Design review of a minibinder against citrate lyase acyl carrier protein

The target was bacterial citrate lyase acyl carrier protein.

Target sequence: MKITKTGEAGREEKGDIYVKIEPASEGTGLKIDLTSSVERLYGERIRQTILDVLEEFGVEDAHVTAIDHGALDFVIRARVEAVLTYYSREEVSI

Starting binder sequence: GRRREPVYTYEKPLYQDRDTGHRVMVALHLYRDGSMKAARRITDADGNLLEEQDITLEEARRLAAQ

Predicted structure:
């Protein structure tokens, strides 16, 4: 899946995660800039959850910005899937 | 008539009732303004919605963690 336009979902609220996914040049890979109120304890888990969804959707190159305030695993998945399904999935023609 | 429609609904199956074939799941309805509502959903075996009850995000977390 090729990310062709920037998409975002979520809010910077307790129990939620803001997610933005931007296009990246071919060969860039996946870059995840995470800010989380629980980063020391759960930062790797949050990053892995985001990576898992990107991999499930076949995203090879993208820049993800995530701002987490204690979002649960299934909330993180829901937000990333929403971005990929509605905001970043389409290729730009012309 | 437009009531507020989610832009995305994430569903996690919980179980299926052996006697009726009904499926129970947790749903997260995501809206365009960024808001989110959790629900417990029950469908028949074919996926037709039978019941939906609003629940808190905390209750959804407990159900989805199992």
């Amino acid at each position: 899946m090729k990310i062709t336009k920037t998409g975002e979902a979520g809010r910077e609220e307790k129990g939620d995660i803001y997610v933005k996914i931007e296009p990246a040049s071919e060969g860039t890979g996946l870059k995840i800039d995470l800010t989380s109120s629980v980063e020391r304890l759960y930062g790797e888990r949050i990053r892995q959850t985001i990576l898992d969804v990107l991999e499930e959707f076949g995203v090879e190159d993208a820049h993800v910005t995530a701002i987490d305030h204690g979002a649960l695993d299934f909330v993180i998945r829901a937000r990333v899937e929403a971005v990929l399904t509605y905001y970043s999935r389409e290729e730009v023609s012309i | 008539g437009r009531r507020r429609e989610p832009v995305y609904t994430y569903e996690k199956p919980l179980y299926q009732d052996r006697d009726t074939g009904h499926r129970v799941m947790v749903a997260l309805h995501l809206y365009r303004d960024g808001s989110m509502k959790a629900a417990r959903r029950i469908t028949d075996a074919d996926g037709n919605l039978l019941e939906e009850q609003d629940i808190t995000l905390e209750e959804a977390r407990r159900l989805a963690a199992q």

Every structure and every effect on binding described here came from computation, not experiment.

Trial 1 made three changes to the starting binder: Lys12→Leu, Gly34→Thr and Leu57→Gln. Only Gly34, on the third strand, had steadily engaged the target, through a backbone hydrogen bond to Arg79. In their presence, predicted binding appeared greatly enhanced, and the variant became the reference, the design on which further changes were made. Leu12, on the first strand, lay against target Phe74, Thr34 added packing and hydrogen bonding with target Arg11, and Gln57, in the helix, made no lasting contact. Either new interaction could have helped, but their effects were not separated.

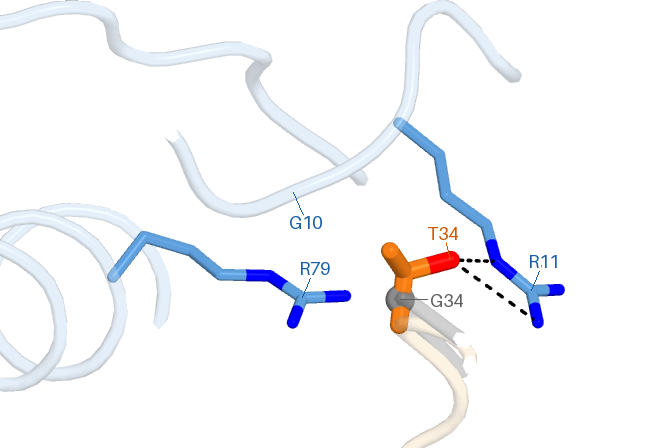
Gly34→Thr beside target Gly10, Arg11 and Arg79, with the old residue in gray, the new in orange and the target's in blue. Dashes in these pictures mark polar contacts in a single prediction; the description keeps to bonds found in a majority of the models.

Trial 2 made Val26→Ile on the second strand, where valine grazed target Phe74. The variant showed essentially unchanged predicted binding and was not kept. Isoleucine also only brushed the ring, so its extra carbon probably buried little.

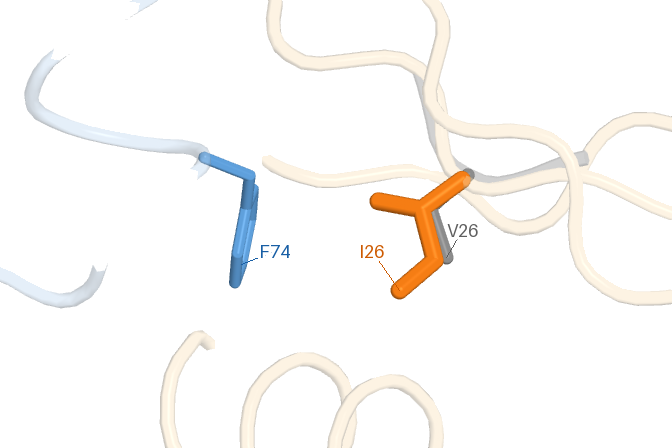
Val26→Ile beside target Phe74.

Trial 3 made Ala60→Phe in the helix, where alanine just reached target Phe74. Modeling suggested that the binder lost affinity, and the reference stood. The new ring packed against Phe74, but binder Tyr10, Leu12 and Ala64 stopped doing so, suggesting that it displaced existing contacts.

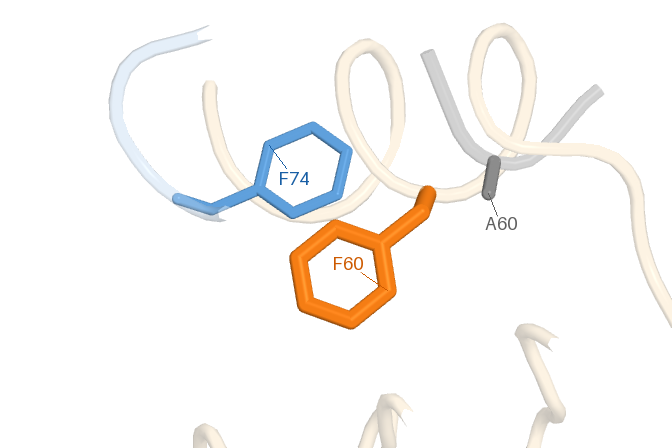
Ala60→Phe beside target Phe74.

Trial 4 combined Thr34→Gly with Arg61→Leu. Thr34 had engaged target Arg11 and Arg79, while Arg61, in the helix, rested on target Leu72. Computed affinity was far lower than the reference's. Gly34 kept the backbone hydrogen bonds but lost threonine's side-chain hold on Arg11. That loss may have mattered, despite Leu61 reaching target Phe74 and binder Asp33 forming a salt bridge with Arg11, though neither change was tested alone.

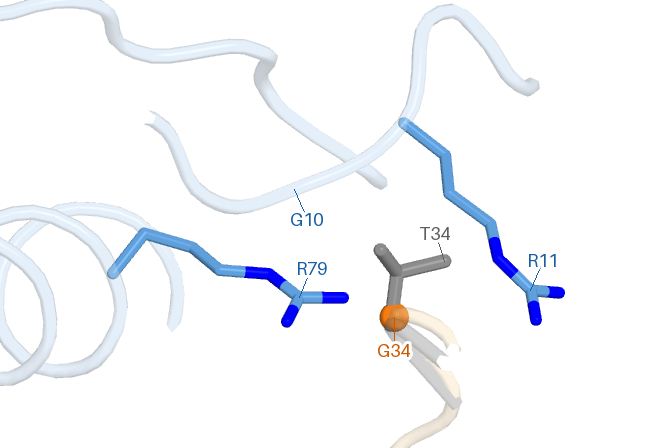
Thr34→Gly beside target Gly10, Arg11 and Arg79.

Trial 5 paired Leu12→Ser with Asp33→Glu. Leu12 had lain against target Phe74, and Asp33, in a loop, had a backbone hydrogen bond to target Arg11. The pair appeared severely detrimental to predicted binding and was dropped. The binder could not be placed reliably on the target. A small polar serine would plausibly cover an aromatic ring poorly, although the longer acid may also have contributed.

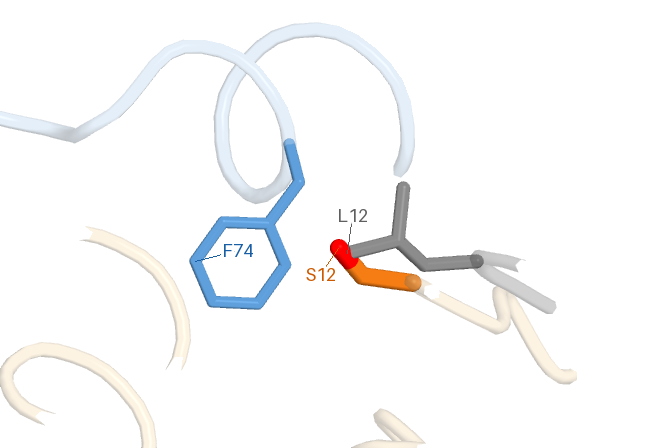
Leu12→Ser beside target Phe74.

Trial 6 made Met36→Val, on the third strand, and Arg61→Glu. The old side chains had touched target Val75 and Leu72, respectively. The variant was predicted to associate less readily than the reference. Val36 lost Val75 and only skimmed target Arg79, while Glu61 met target Leu72 and Phe74, and binder Gln57 hydrogen-bonded to the backbone of target Gly15. Valine may have been too short, or the acid unsuited to its nonpolar neighbors.

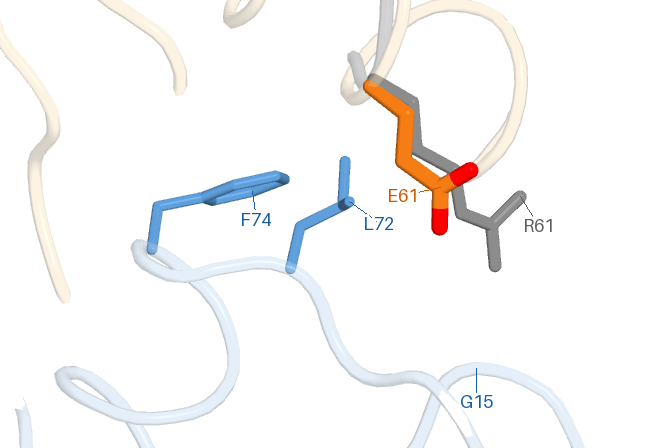
Arg61→Glu beside target Gly15, Leu72 and Phe74.

Trial 7 joined Leu12→Gln, at the contact with target Phe74, to Ser35→Asn, where serine on the third strand lightly touched target Arg11 and Arg79. With both present, modeled binding appeared sharply diminished, and neither was kept. No trustworthy arrangement of the complex emerged. As in trial 5, a polar replacement for Leu12 was a likely but unproven cause.

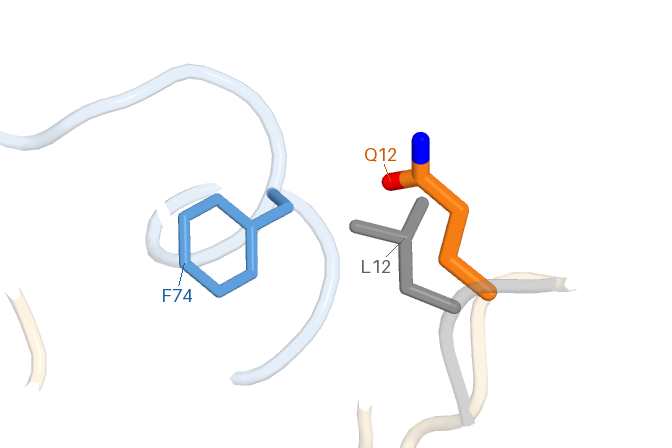
Leu12→Gln beside target Phe74.

Trial 8 made Ala60→Arg, replacing the methyl group that grazed target Phe74. The variant showed greatly reduced predicted binding and was set aside. Arginine packed against the ring, so the contacts alone did not explain the loss. Confining a long, charged side chain there may have been costly.

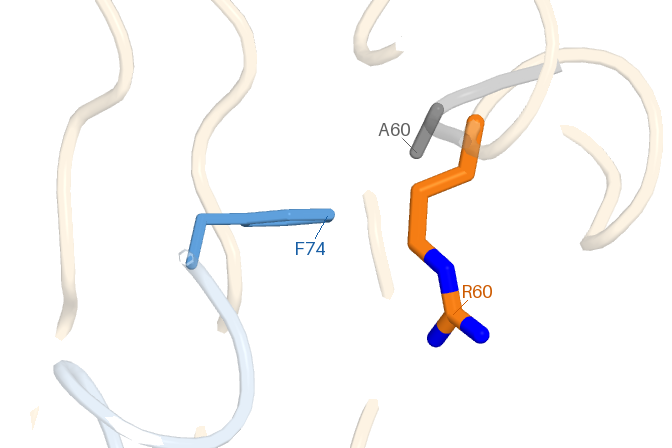
Ala60→Arg beside target Phe74.

Trial 9 made Leu30→Met and Ala38→Thr. Leu30, on the second strand, had rested on target Ala78 and Arg79, whereas Ala38, on the third, had no stable target contact. Modeling suggested that the binder gained affinity, and this variant became the reference. Met30 extended to target Ala82, while Thr38 stayed out of contact. Binder Tyr31 gained a backbone hydrogen bond to target Tyr87, and binder Met36 and Ala60 settled against target Arg79 and Phe74, respectively, though Thr34 lost its backbone bond to target Arg11. Methionine's flexible reach along the target helix seemed the likelier cause, but was not isolated.

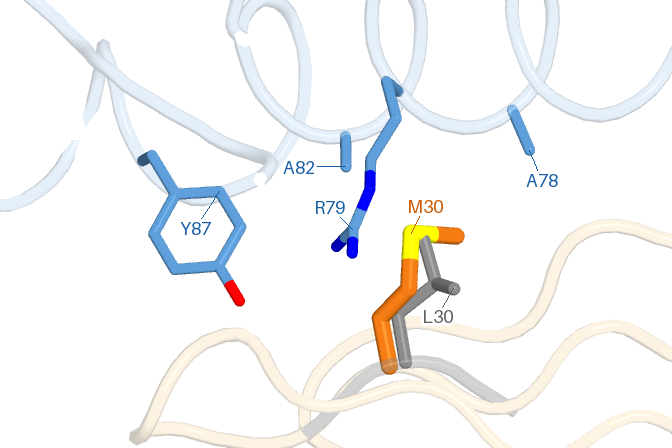
Leu30→Met beside target Ala78, Arg79, Ala82 and Tyr87.

Trial 10 combined Tyr10→Pro, Met30→Arg and Arg32→Gln. Tyr10, on the first strand, had covered target Arg77, Ala78 and Glu81; Met30 had spanned target Ala78, Arg79 and Ala82; and Arg32, in the loop, had hydrogen-bonded to target Tyr86. Predicted affinity fell far below the reference's. No dependable binding geometry was found. Proline could have distorted the strand, and Arg30 could have been repelled by target Arg79.

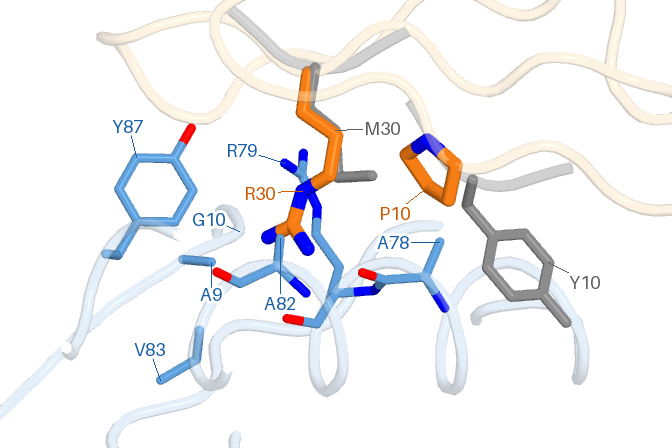
Tyr10→Pro and Met30→Arg, with the variant overlaid on the reference's pose, beside target Ala9, Gly10, Ala78, Arg79, Ala82, Val83 and Tyr87.

Trial 11 made Ala60→Asn, where alanine now sat against target Phe74. The change appeared strongly detrimental to computed binding and was discarded. Asparagine still met the ring, but probably placed its amide where it could not hydrogen-bond well. Together with the phenylalanine and arginine results, this suggested that the position favored a side chain both small and nonpolar.

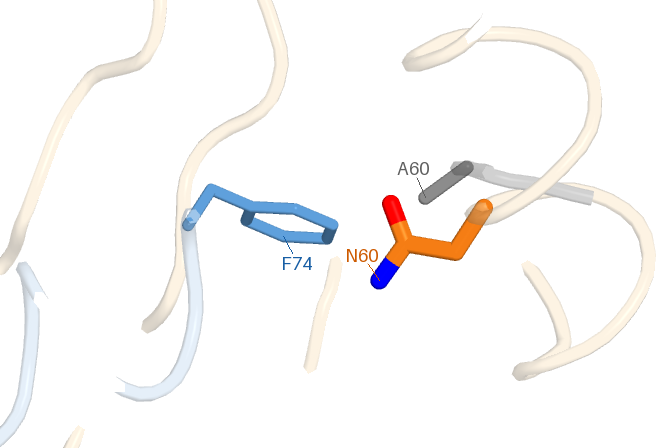
Ala60→Asn beside target Phe74.

Trial 12 paired Tyr8→Phe with Leu28→Phe. Tyr8, on the first strand, had hydrogen-bonded to target Glu81 and packed against it, Ala82 and Thr85. Leu28, on the second, had touched target Phe74, Val75 and Ala78. The variant was expected to associate far less readily than the reference. Phe8 reached target Tyr86 but lost the hydrogen bond, Phe28 kept only Phe74, and binder Tyr31 lost its backbone bond to target Tyr87. The missing hydroxyl, a poorer fit at position 28, or both could have been responsible.

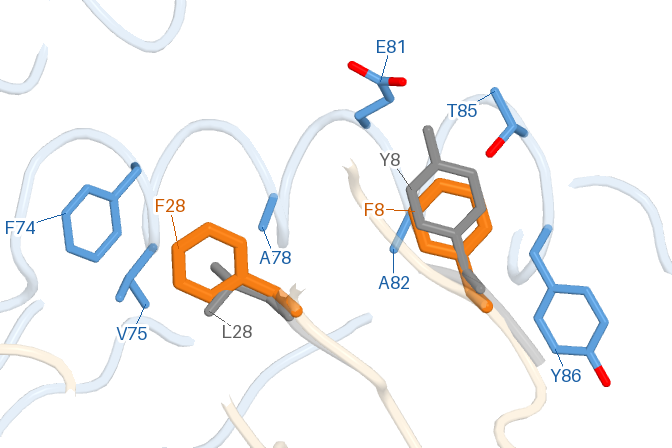
Tyr8→Phe and Leu28→Phe beside target Phe74, Val75, Ala78, Glu81, Ala82, Thr85 and Tyr86.

Trial 13 made Tyr8→Leu, Leu12→Lys and Ala64→Leu. Tyr8 had bonded to target Glu81, Leu12 had covered target Phe74, and Ala64, in the helix, had brushed that ring. In their presence, predicted binding appeared greatly diminished, so the reference stood. Leu8 lost the Glu81 hydrogen bond and the contact with target Thr85, and Leu64 only grazed target Leu72 and Phe74. Lys12 still touched Phe74 and formed a salt bridge with target Asp73, while binder Tyr10 bonded to Glu81. These polar gains apparently could not make up for the lost tyrosine and leucine.

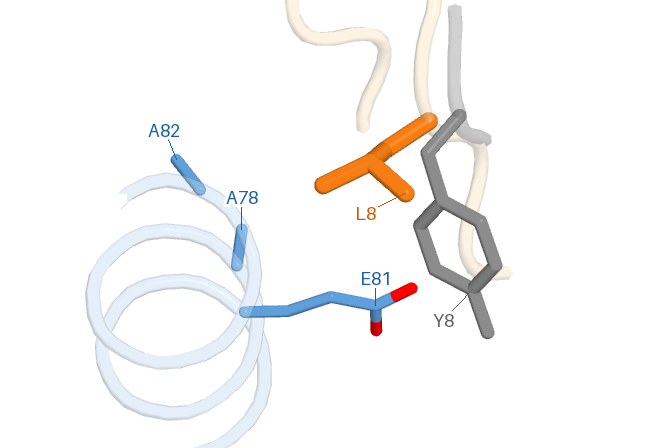
Tyr8→Leu, with the old binder overlaid on the new pose, beside target Ala78, Glu81 and Ala82.

Trial 14 made Glu59→Gln at a helix position with no persistent target contact. The variant showed improved predicted binding and became the reference. Gln59 also stayed off the target, while binder Thr34 traded its hydrogen bond to target Arg11 for packing against target Ala9. The contacts did not clearly explain the gain.

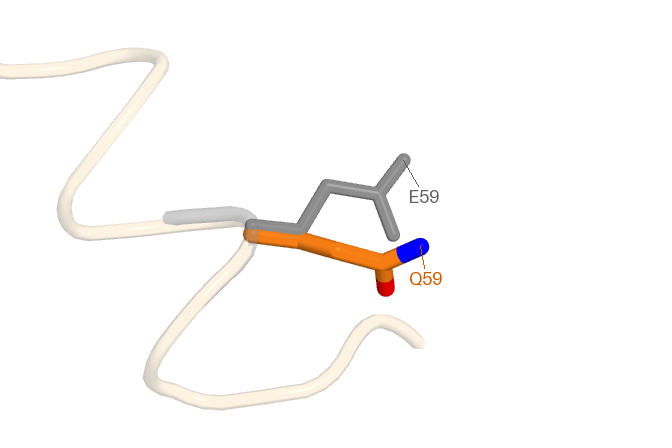
Glu59→Gln, with no target residue near enough to be drawn.

Trial 15 made Leu12→Asp, where leucine lay against target Phe74. Modeled affinity was far lower than the reference's. Aspartate still touched the ring. Elsewhere, binder Tyr10 reached Phe74, Asp33 lost its salt bridge to target Arg11, and Thr34 reversed its trade. This single change supported the inference from trials 5, 7 and 13 that Phe74 favored a nonpolar partner at position 12.

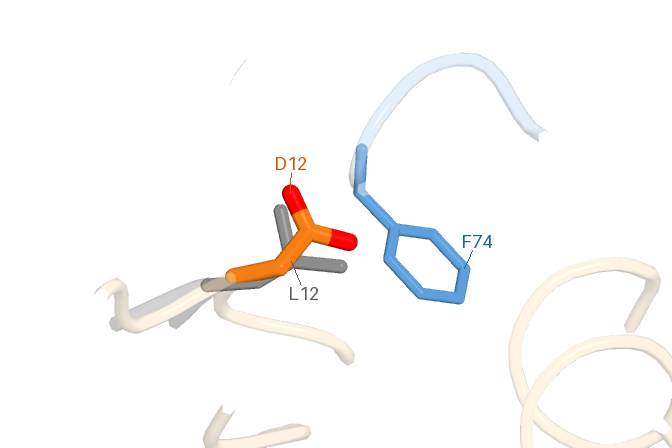
Leu12→Asp beside target Phe74.

Trial 16 combined Tyr10→Phe, Asp33→Asn and Ala60→Tyr. Tyr10 had covered target Arg77, Ala78 and Glu81, Asp33 had paired with target Arg11, and Ala60 had touched target Phe74. Together the changes appeared highly detrimental to predicted binding and were not kept. The binder's placement was too uncertain to assign contacts. Bulk at position 60 and the lost charge at 33 were plausible causes, and the effect of Phe10 remained unknown.

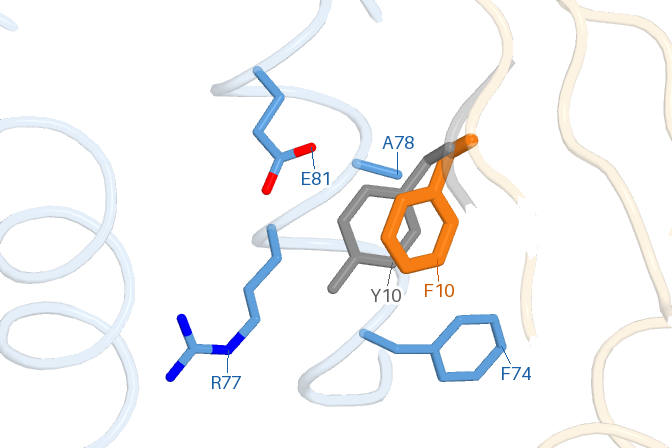
Tyr10→Phe beside target Phe74, Arg77, Ala78 and Glu81.

The best design came from trial 14 and carried Lys12→Leu, Leu30→Met, Gly34→Thr, Ala38→Thr, Leu57→Gln and Glu59→Gln. It was predicted to bind far better than the starting binder, with a confidently modeled interface.

Final binder sequence: GRRREPVYTYELPLYQDRDTGHRVMVALHMYRDTSMKTARRITDADGNLLEEQDITQEQARRLAAQ

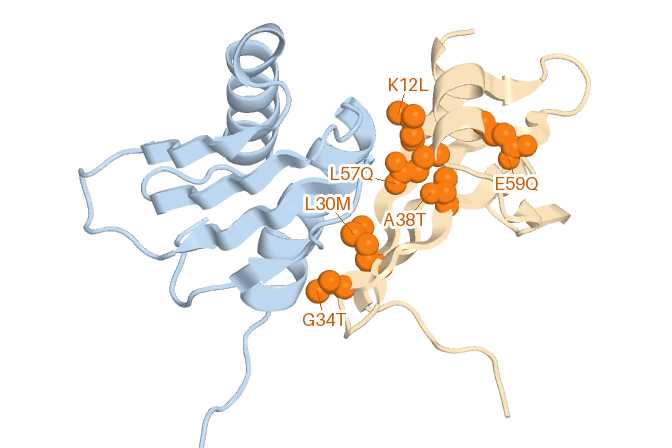
The final complex, with the target in pale blue, the binder in pale orange and side chains that differ from the start as orange spheres.

The predictions favored nonpolar cover for target Phe74 and Val75, supplied by binder Leu12, Leu28, Met36 and a small Ala60, with Arg61 alongside on target Leu72. Along the target helix from Arg77 to Thr85, they favored binder Tyr10, a flexible Met30 and Tyr8 with its hydrogen bond to target Glu81. Near target Ala9 and Arg11, they favored an acidic Asp33 and Thr34, which also made a backbone hydrogen bond to target Arg79. Away from the interface, they preferred glutamine to glutamate at binder position 59.

The clearest things to avoid, from single changes, were aspartate at binder position 12 and bulky or polar side chains at 60. Variants with other polar residues at 12, loss of Tyr8, proline at 10, phenylalanine at 28, arginine at 30, glycine at 34 or valine at 36 were also predicted to bind worse, but each carried other changes, so those cautions remained tentative.